# Editing an antibody against a phage protein

The target is a phage protein, possibly a single domain of it. Its binding site spans a set of strands rich in hydrophobic side chains, bordered by a glycine-rich loop and several polar and charged residues.

Target sequence: MLRFLAVVLNSGGGVVRDAKTDEIQIKELGEYESKELAIDNACVQLQCEHITNGMLVRGNHTGGFMICDTQEFAAL

Starting antibody Fv: VH: QVQLQESGPGLVKPSQTLSLTCSFSGFPDRDDIFIIGWIRQPSGKGLEWLAYIFLFGSKSYNPSLKSRLTISKDTSKNQVSLKITSVTAADTAVYFCARLLFAGLDYWGQGTLVTVSS VL: DIQMTQSTSSLSASVGDRVTITCRASQRIKNYVAWYQQKPGKAVKLLIYYVSNLQSGVPSRFSGSGSGTDYTLTISSLQQEDFATYFCQQHSYDLLTFGQGTKLEIK

Here is the predicted structure of the unmutated complex.
Amino acid sequence: MLRFLAVVLNSGGGVVRDAKTDEIQIKELGEYESKELAIDNACVQLQCEHITNGMLVRGNHTGGFMICDTQEFAAL
Amino acid sequence: QVQLQESGPGLVKPSQTLSLTCSFSGFPDRDDIFIIGWIRQPSGKGLEWLAYIFLFGSKSYNPSLKSRLTISKDTSKNQVSLKITSVTAADTAVYFCARLLFAGLDYWGQGTLVTVSS
Amino acid sequence: DIQMTQSTSSLSASVGDRVTITCRASQRIKNYVAWYQQKPGKAVKLLIYYVSNLQSGVPSRFSGSGSGTDYTLTISSLQQEDFATYFCQQHSYDLLTFGQGTKLEIK
Repeated sequence: MLRFLAVVLNSGGGVVRDAKTDEIQIKELGEYESKELAIDNACVQLQCEHITNGMLVRGNHTGGFMICDTQEFAAL
Repeated sequence: QVQLQESGPGLVKPSQTLSLTCSFSGFPDRDDIFIIGWIRQPSGKGLEWLAYIFLFGSKSYNPSLKSRLTISKDTSKNQVSLKITSVTAADTAVYFCARLLFAGLDYWGQGTLVTVSS
Repeated sequence: DIQMTQSTSSLSASVGDRVTITCRASQRIKNYVAWYQQKPGKAVKLLIYYVSNLQSGVPSRFSGSGSGTDYTLTISSLQQEDFATYFCQQHSYDLLTFGQGTKLEIK
């Protein structure tokens, strides 16, 4: 089981950060046996469509999310 | 301004390994997603996607070529590399690198010609 | 594997014409379809993404439509600079697939 996060992306594909703290904006997804399961759940929870390899896009195409585990996130 | 530049050997002999490098610069800041792919085009022919690599090192390969392809990145040098093993004349093409962003390849390099010939 | 087929390899037209280029998927796909323009000596240019969204800087005479298996690019009033090769592209199921291209030539 790995812990997964959704990193918030703006309409230009850039990582969204809090203006005061400079912290990357994320949504906690929980633990899953695979990234595929985490992506499937994130699509339902966040009302997004999966493009490829963990990149999700909002239905209005004004941004989205990148799904990653906590090890991937720590490497940012 | 964003720039991508391919570099390659120009000429490669059959059965050797073809190595390509994509150097990129001018992305606005550290917050950009670095999703780089490789596409090739034989002379007078269509475009064929080979591979892409994501910010976190995740990779995707064209299944018909996967056994011969290796994509990697070196973030300290702003480079993405592609290797194609056991080349033949069928691998002669112009090779492009490009950025993938939300369902599209929005920045492309100018391409580098690789000829596989004895 | 999903194949994208552009049944017309070349198309002749005159400036001012309305031109439609078609692309067919070998099975139903999600609407992650893009269109590209390629001219000799120039970088490939993204025109349309997600079927119908116009990329920034692309003239409004370009439009896209389609769903399921059938997708089109339309140029409403052809200009001299529009003579080029056009490719459709899809990415579903973690794969990128291009059509064979349609060369748009001056009549």

Antibody residues are marked VH or VL and numbered sequentially along each chain; unmarked residues belong to the target. Each candidate is made from the best design so far, called the parent. All structures and outcomes here are computed, not measured.

## 1. VH S58→F

Is VH S58→F worth synthesizing for tighter binding? Probably not, as predicted binding is about the same.

In CDR-H2, the serine only grazes K35, N53 and E72. Phenylalanine rests against K35 and E72, while VH D31 gains packing on R17 and VH D32 on G14. The extra contact brings no clear benefit, perhaps because charged side chains offer the ring little hydrophobic surface.

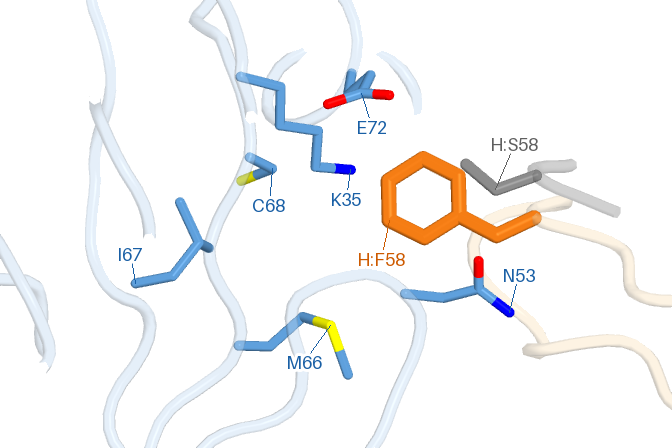
VH S58→F, with the old side chain in gray, the new one in orange and target residues, including K35, N53 and E72, in blue. In every panel, a dashed line is a polar contact in that particular model; the text counts only contacts that most of the models share.

## 2. VH F56→R

Does VH F56→R weaken or strengthen the association? It is predicted to weaken it.

This CDR-H2 phenylalanine lies against M66, C68, E72 and L76. Arginine could in principle pair with E72, but the candidate cannot be placed reliably on the target. A charge probably suits this mostly nonpolar patch poorly.

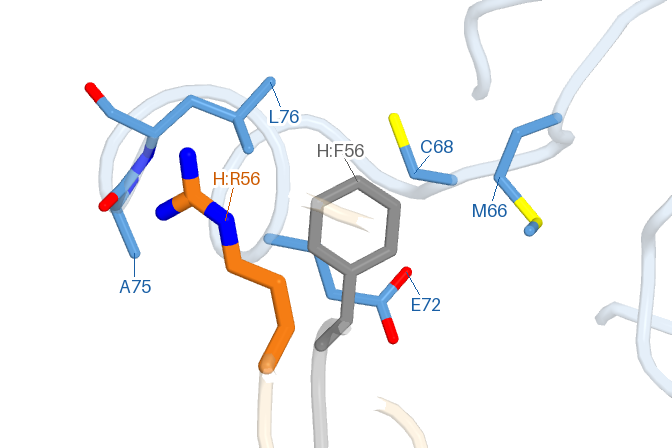
VH F56→R laid onto the parent's pose, near M66, C68, E72 and L76.

## 3. VH F54→H + VH L101→Y

Would VH F54→H + VH L101→Y be expected to raise or lower binding? Lower it, most likely.

In the parent, VH F54 in CDR-H2 contacts T52, N53 and M66, and VH L101 in CDR-H3 meets G12 and G13. The candidate has no dependable pose. Histidine may be too polar, or tyrosine too bulky, but their effects cannot be separated.

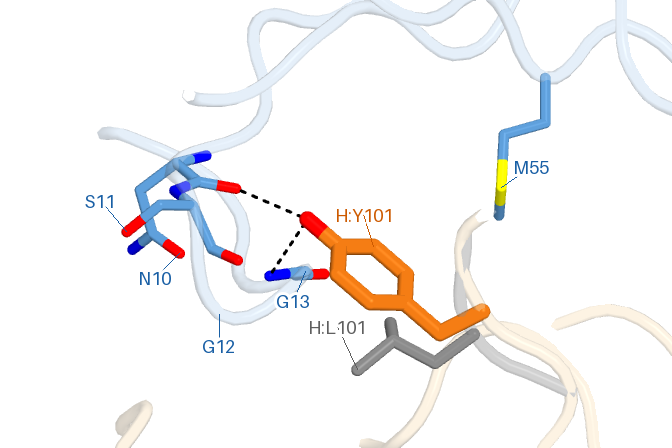
VH L101→Y beside the target's N10–G13 stretch and M55.

## 4. VH R30→Q + VL N53→S

Is VH R30→Q + VL N53→S worth making? No, it is predicted to bind worse.

VH R30 in CDR-H1 forms a salt bridge with D22, though it also sits near the positive R17. VL N53 in CDR-L2 just brushes H61. Neutral glutamine gives up both the repulsion and the bridge, possibly a poor trade, but the new geometry is uncertain and either edit could be responsible.

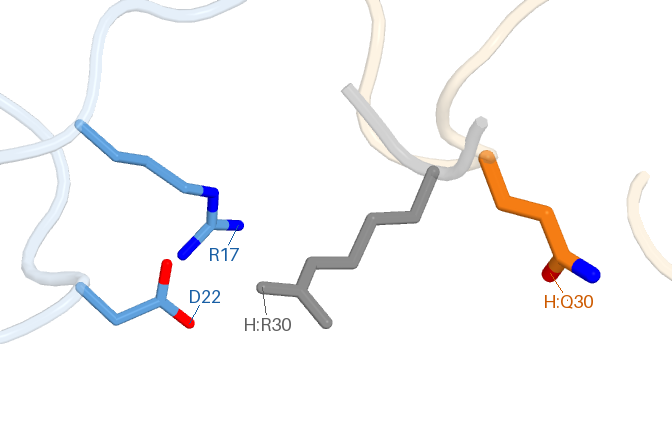
VH R30→Q with the target's R17 and D22.

## 5. VH D32→S

Does VH D32→S loosen or tighten the association? The prediction is that it tightens it, and this candidate becomes the parent.

The CDR-H1 aspartate hardly reaches G14, and serine makes no lasting contact. Packing is even lost between VH D31 and V15 and between VL H91 and I51, so the contacts do not explain the gain. Removing a charge from an acidic loop might help it settle.

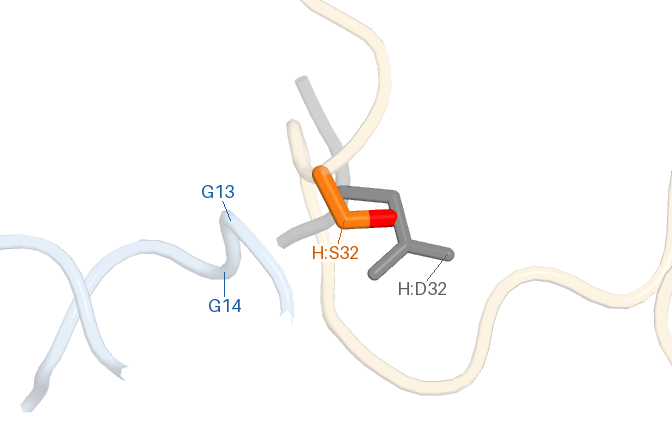
VH D32→S near G13 and G14.

## 6. VH F102→L + VL H91→M

Relative to the parent, should VH F102→L + VL H91→M raise or lower binding? It is expected to lower it.

VH F102 in CDR-H3 nestles among L9, M55, V57, G63 and G64, while VL H91 in CDR-L3 only skims I51. Leucine may fill that hydrophobic surface less well than a broad ring. With two edits and no trustworthy pose, the cause remains open.

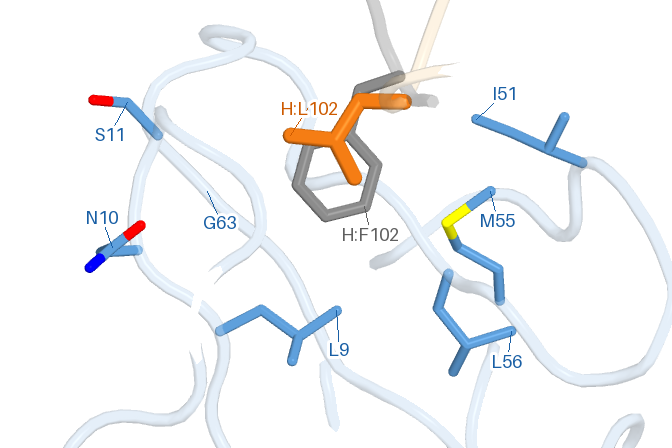
VH F102→L among L9, I51, M55 and G63.

## 7. VH R30→K + VH R99→S

Does VH R30→K + VH R99→S merit synthesis? No, predicted binding is far worse.

The parent's VH R30 pairs with D22, and VH R99 in CDR-H3 hydrogen-bonds to the G12 backbone. Lysine keeps the charge but lacks arginine's forked tip, and serine is probably too short to reach G12. Either could matter, and no reliable structure emerges to distinguish them.

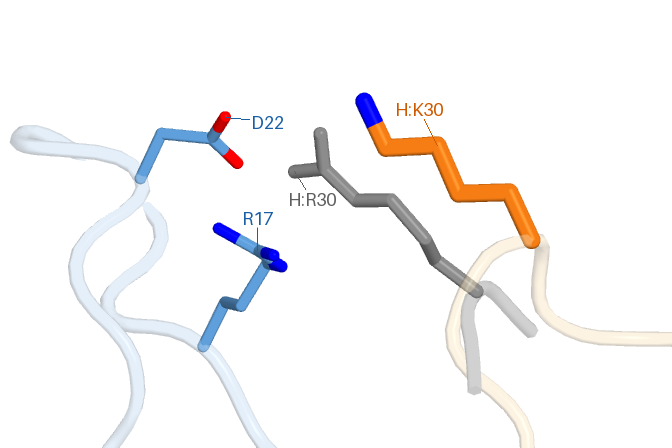
VH R30→K beside R17 and D22.

## 8. VH R30→Y + VL Y50→Q

Does VH R30→Y + VL Y50→Q weaken or strengthen the association? It weakens the modelled association greatly.

Tyrosine cannot reproduce the salt bridge from VH R30 to D22. VL Y50 in CDR-L2 has no steady target contact in this parent, although it might support neighboring loops. The candidate's placement is unresolved. Every candidate replacing VH R30 has fared worse, but always with a second edit present.

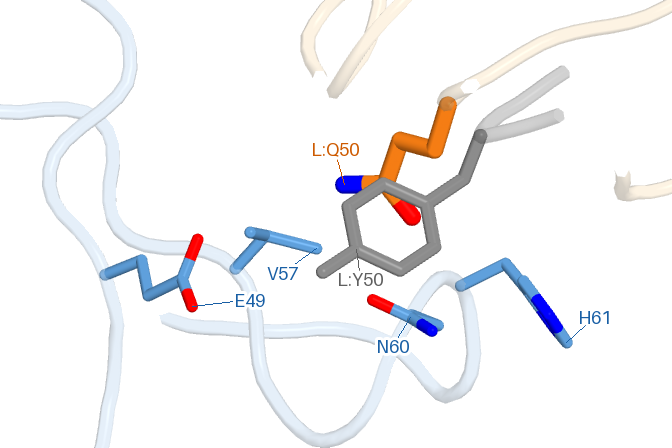
VL Y50→Q near E49, V57, N60 and H61.

## 9. VH A103→P

Would VH A103→P be expected to raise or lower binding? Most likely lower it.

This CDR-H3 alanine has no persistent contact to lose, and the proline version yields no convincing pose. Proline restricts the backbone and removes its amide hydrogen, which may distort the loop right beside VH F102.

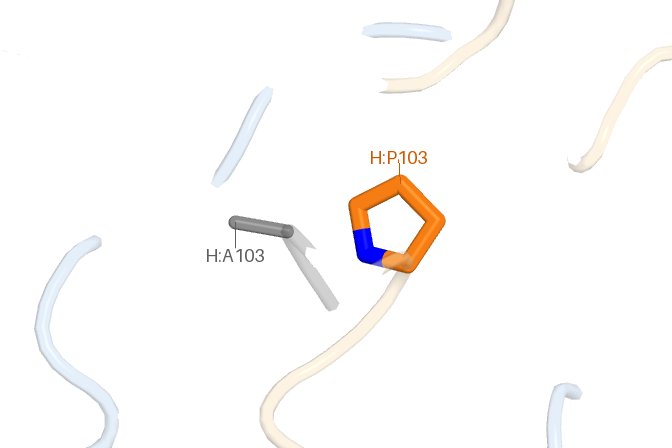
VH A103→P laid onto the parent's pose, with no target residue close enough to draw.

## 10. VH F56→D

Is VH F56→D worth making for tighter binding? No, it is predicted to bind far worse.

Aspartate removes the ring that covers M66, C68, E72 and L76, and the new contacts cannot be assigned with confidence. It probably leaves the nonpolar patch exposed while repelling E72, which would explain a larger setback than with arginine.

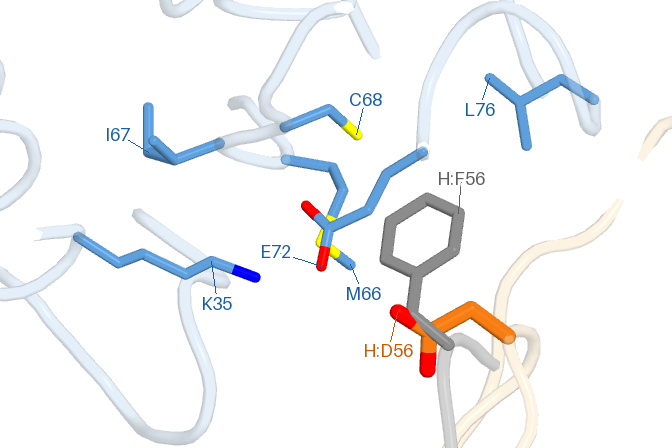
VH F56→D with M66, C68, E72 and L76.

## 11. VL Y32→H

Does VL Y32→H weaken or strengthen the association? Neither, according to the prediction.

The CDR-L1 tyrosine hydrogen-bonds to E49 and leans on E49 and I51. Histidine keeps the bond but loses the packing. New contacts from VH D31 to V15 and from VL Y49 to H61 may compensate. The parent keeps its tyrosine.

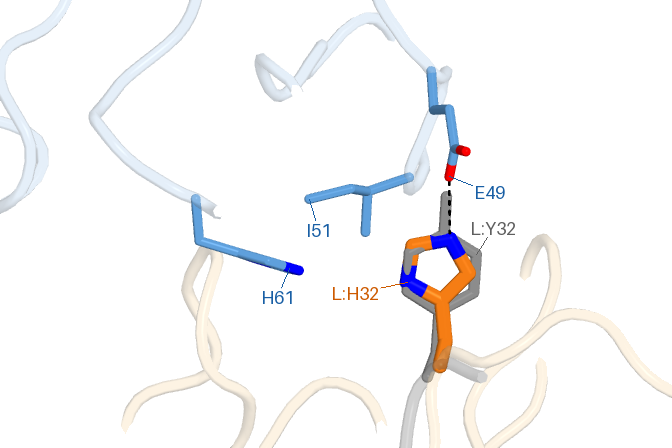
VL Y32→H beside E49, I51 and H61.

## 12. VH L101→V

Should VH L101→V raise or lower binding? It is expected to lower it.

Leucine lies across G12 and G13, whereas valine scarcely reaches G12. Glycines leave their backbone accessible, and the shorter valine seems unable to take advantage of that. A new contact between VH F102 and I51 apparently does not make up the difference.

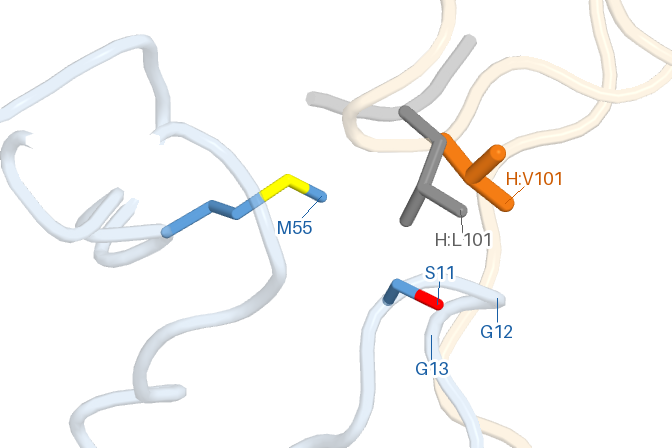
VH L101→V near S11, G12, G13 and M55.

## 13. VH G104→N

Is VH G104→N worth synthesizing? Likely yes: predicted binding improves, and the edit is carried forward.

Neither residue at this CDR-H3 position steadily touches the target. Elsewhere, VH A103 and VL H91 settle against I51 and VH S60 gains a hydrogen bond to N53, while VH L101 lets go of G13. The benefit looks indirect, perhaps because replacing a flexible glycine favors a better-fitting loop shape.

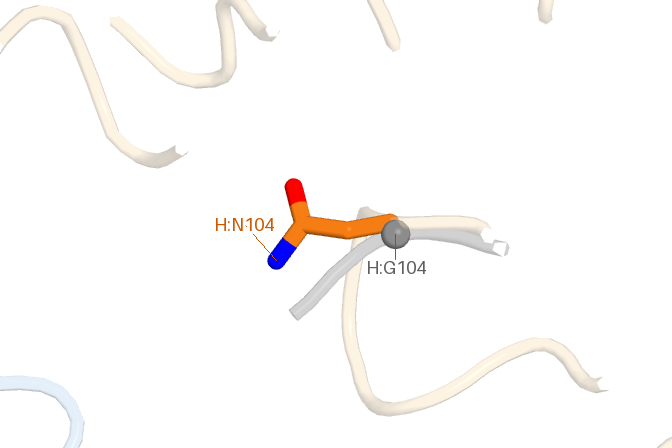
VH G104→N, with no target residue close enough to draw.

## 14. VH L55→F

Does VH L55→F loosen or tighten the association? It is predicted to do neither, so the parent stays.

Both side chains at this CDR-H2 position rest on L76, and the larger ring finds no additional partner. Either hydrophobic residue seems adequate here. A hydrogen bond also appears between VH D29 and N10, without evident benefit.

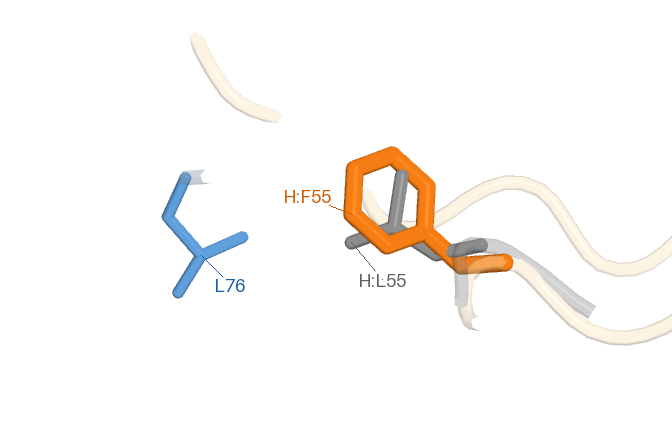
VH L55→F beside L76.

## 15. VH I33→L + VH L55→F

Would VH I33→L + VH L55→F be expected to raise or lower binding? Raise it, most likely, and both edits enter the parent.

In CDR-H1, VH I33 contacts L9 and V15 and shares a backbone hydrogen bond with G13. Leucine keeps V15 and trades the others for M66, while VH F55 stays on L76. In addition, VH F54 gains M55, and VH S58 packs against and hydrogen-bonds to N53.

Since VH L55→F alone changes little, the gain points to VH I33→L, by itself or together with the ring. Leucine branches farther from the backbone, which may help it reach M66.

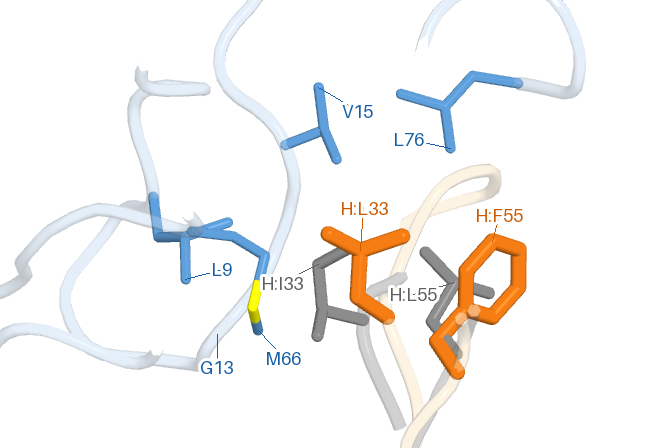
VH I33→L + VH L55→F with L9, G13, V15, M66 and L76.

## 16. VH F56→Y

Does VH F56→Y merit synthesis? No, it is predicted to bind worse.

Tyrosine keeps M66 and E72 and adds a hydrogen bond to the N53 backbone, but loses C68 and L76. VH L33 also exchanges its V15 packing for a backbone bond with G13. Satisfying the hydroxyl may draw the ring away from hydrophobic contacts that are worth more than the new bonds.

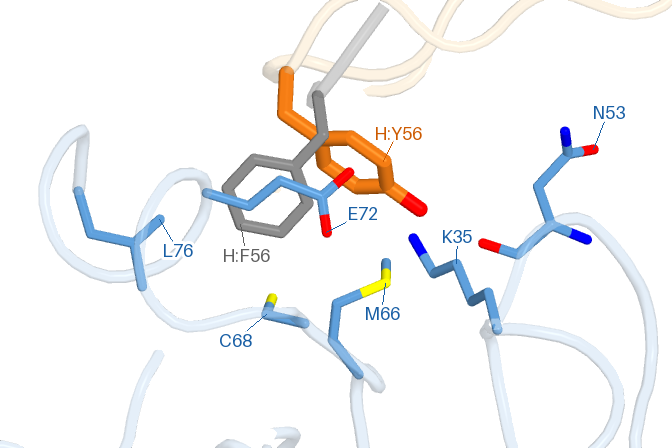
VH F56→Y among N53, M66, C68, E72 and L76.

## 17. VL N53→H

Does VL N53→H weaken or strengthen the association? The computed association is about the same, and the edit is not kept.

Asparagine grazes H61, and histidine only brushes N60 and H61. Elsewhere, VH S58 loses its packing on the target's N53. This CDR-L2 position seems too peripheral for the ring to add much.

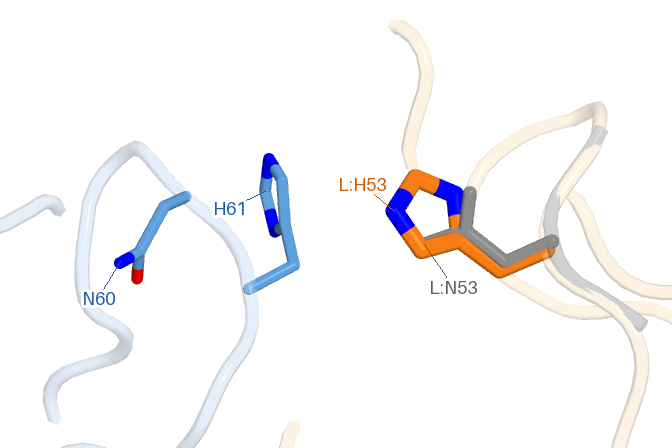
VL N53→H near N60 and H61.

## 18. VH L101→N

Relative to the parent, should VH L101→N raise or lower binding? Neither is expected, and leucine stays.

Asparagine preserves leucine's contact with G12 and adds hydrogen bonds to the S11 and G13 backbone. Those bonds may only repay the cost of taking an amide out of water. Unlike valine, both residues pack against G12, suggesting that reach matters more here than hydrophobicity.

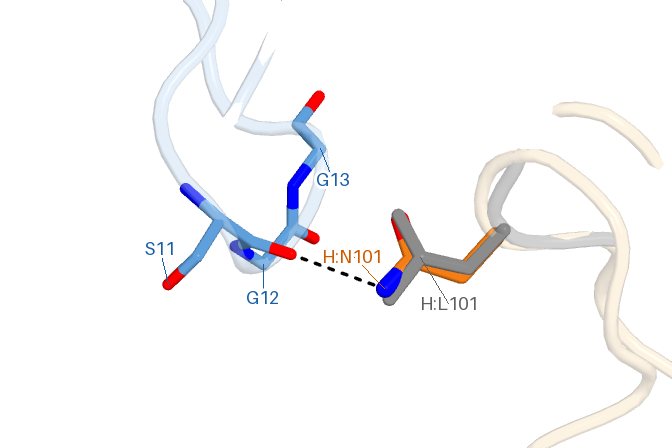
VH L101→N beside S11, G12 and G13.

## The resulting design

The best design carries VH D32→S + VH I33→L + VH L55→F + VH G104→N. It is predicted to bind far better than the starting antibody, with moderate confidence in the modelled interface.

Final sequence: VH: QVQLQESGPGLVKPSQTLSLTCSFSGFPDRDSLFIIGWIRQPSGKGLEWLAYIFFFGSKSYNPSLKSRLTISKDTSKNQVSLKITSVTAADTAVYFCARLLFANLDYWGQGTLVTVSS VL: DIQMTQSTSSLSASVGDRVTITCRASQRIKNYVAWYQQKPGKAVKLLIYYVSNLQSGVPSRFSGSGSGTDYTLTISSLQQEDFATYFCQQHSYDLLTFGQGTKLEIK

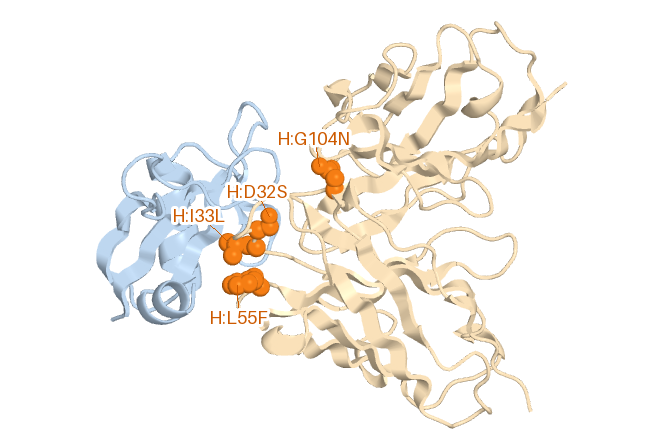
The final complex, with the target in pale blue, the antibody in pale orange and side chains that differ from the start as orange spheres.

## What this target wants from a binder

The predictions favor nonpolar side chains over the target's strands. The clearest case is phenylalanine at VH 56, covering M66, C68, E72 and L76. VH F102 covers a second patch around L9, M55 and V57, though it is never edited alone. Leucine at VH 33 spans V15 and M66 and is favored in the company of VH F55.

Along the glycine-rich loop, VH 101 appears to need enough reach to meet G12, which leucine or asparagine supplies. The arginines at VH 30 and VH 99 look worth keeping for D22 and the G12 backbone, although that evidence comes from paired edits. At VL 32, tyrosine or histidine can hydrogen-bond to E49. Polar groups also meet T52, through VH Y52 and VL D94, and N53, through VH S58 and VH S60. Away from direct contact, the predictions favor serine at VH 32 and asparagine at VH 104.

They argue against a charge or a hydroxyl at VH 56, valine at VH 101 and proline at VH 103, and against assuming that an extra hydrogen bond will repay lost hydrophobic packing.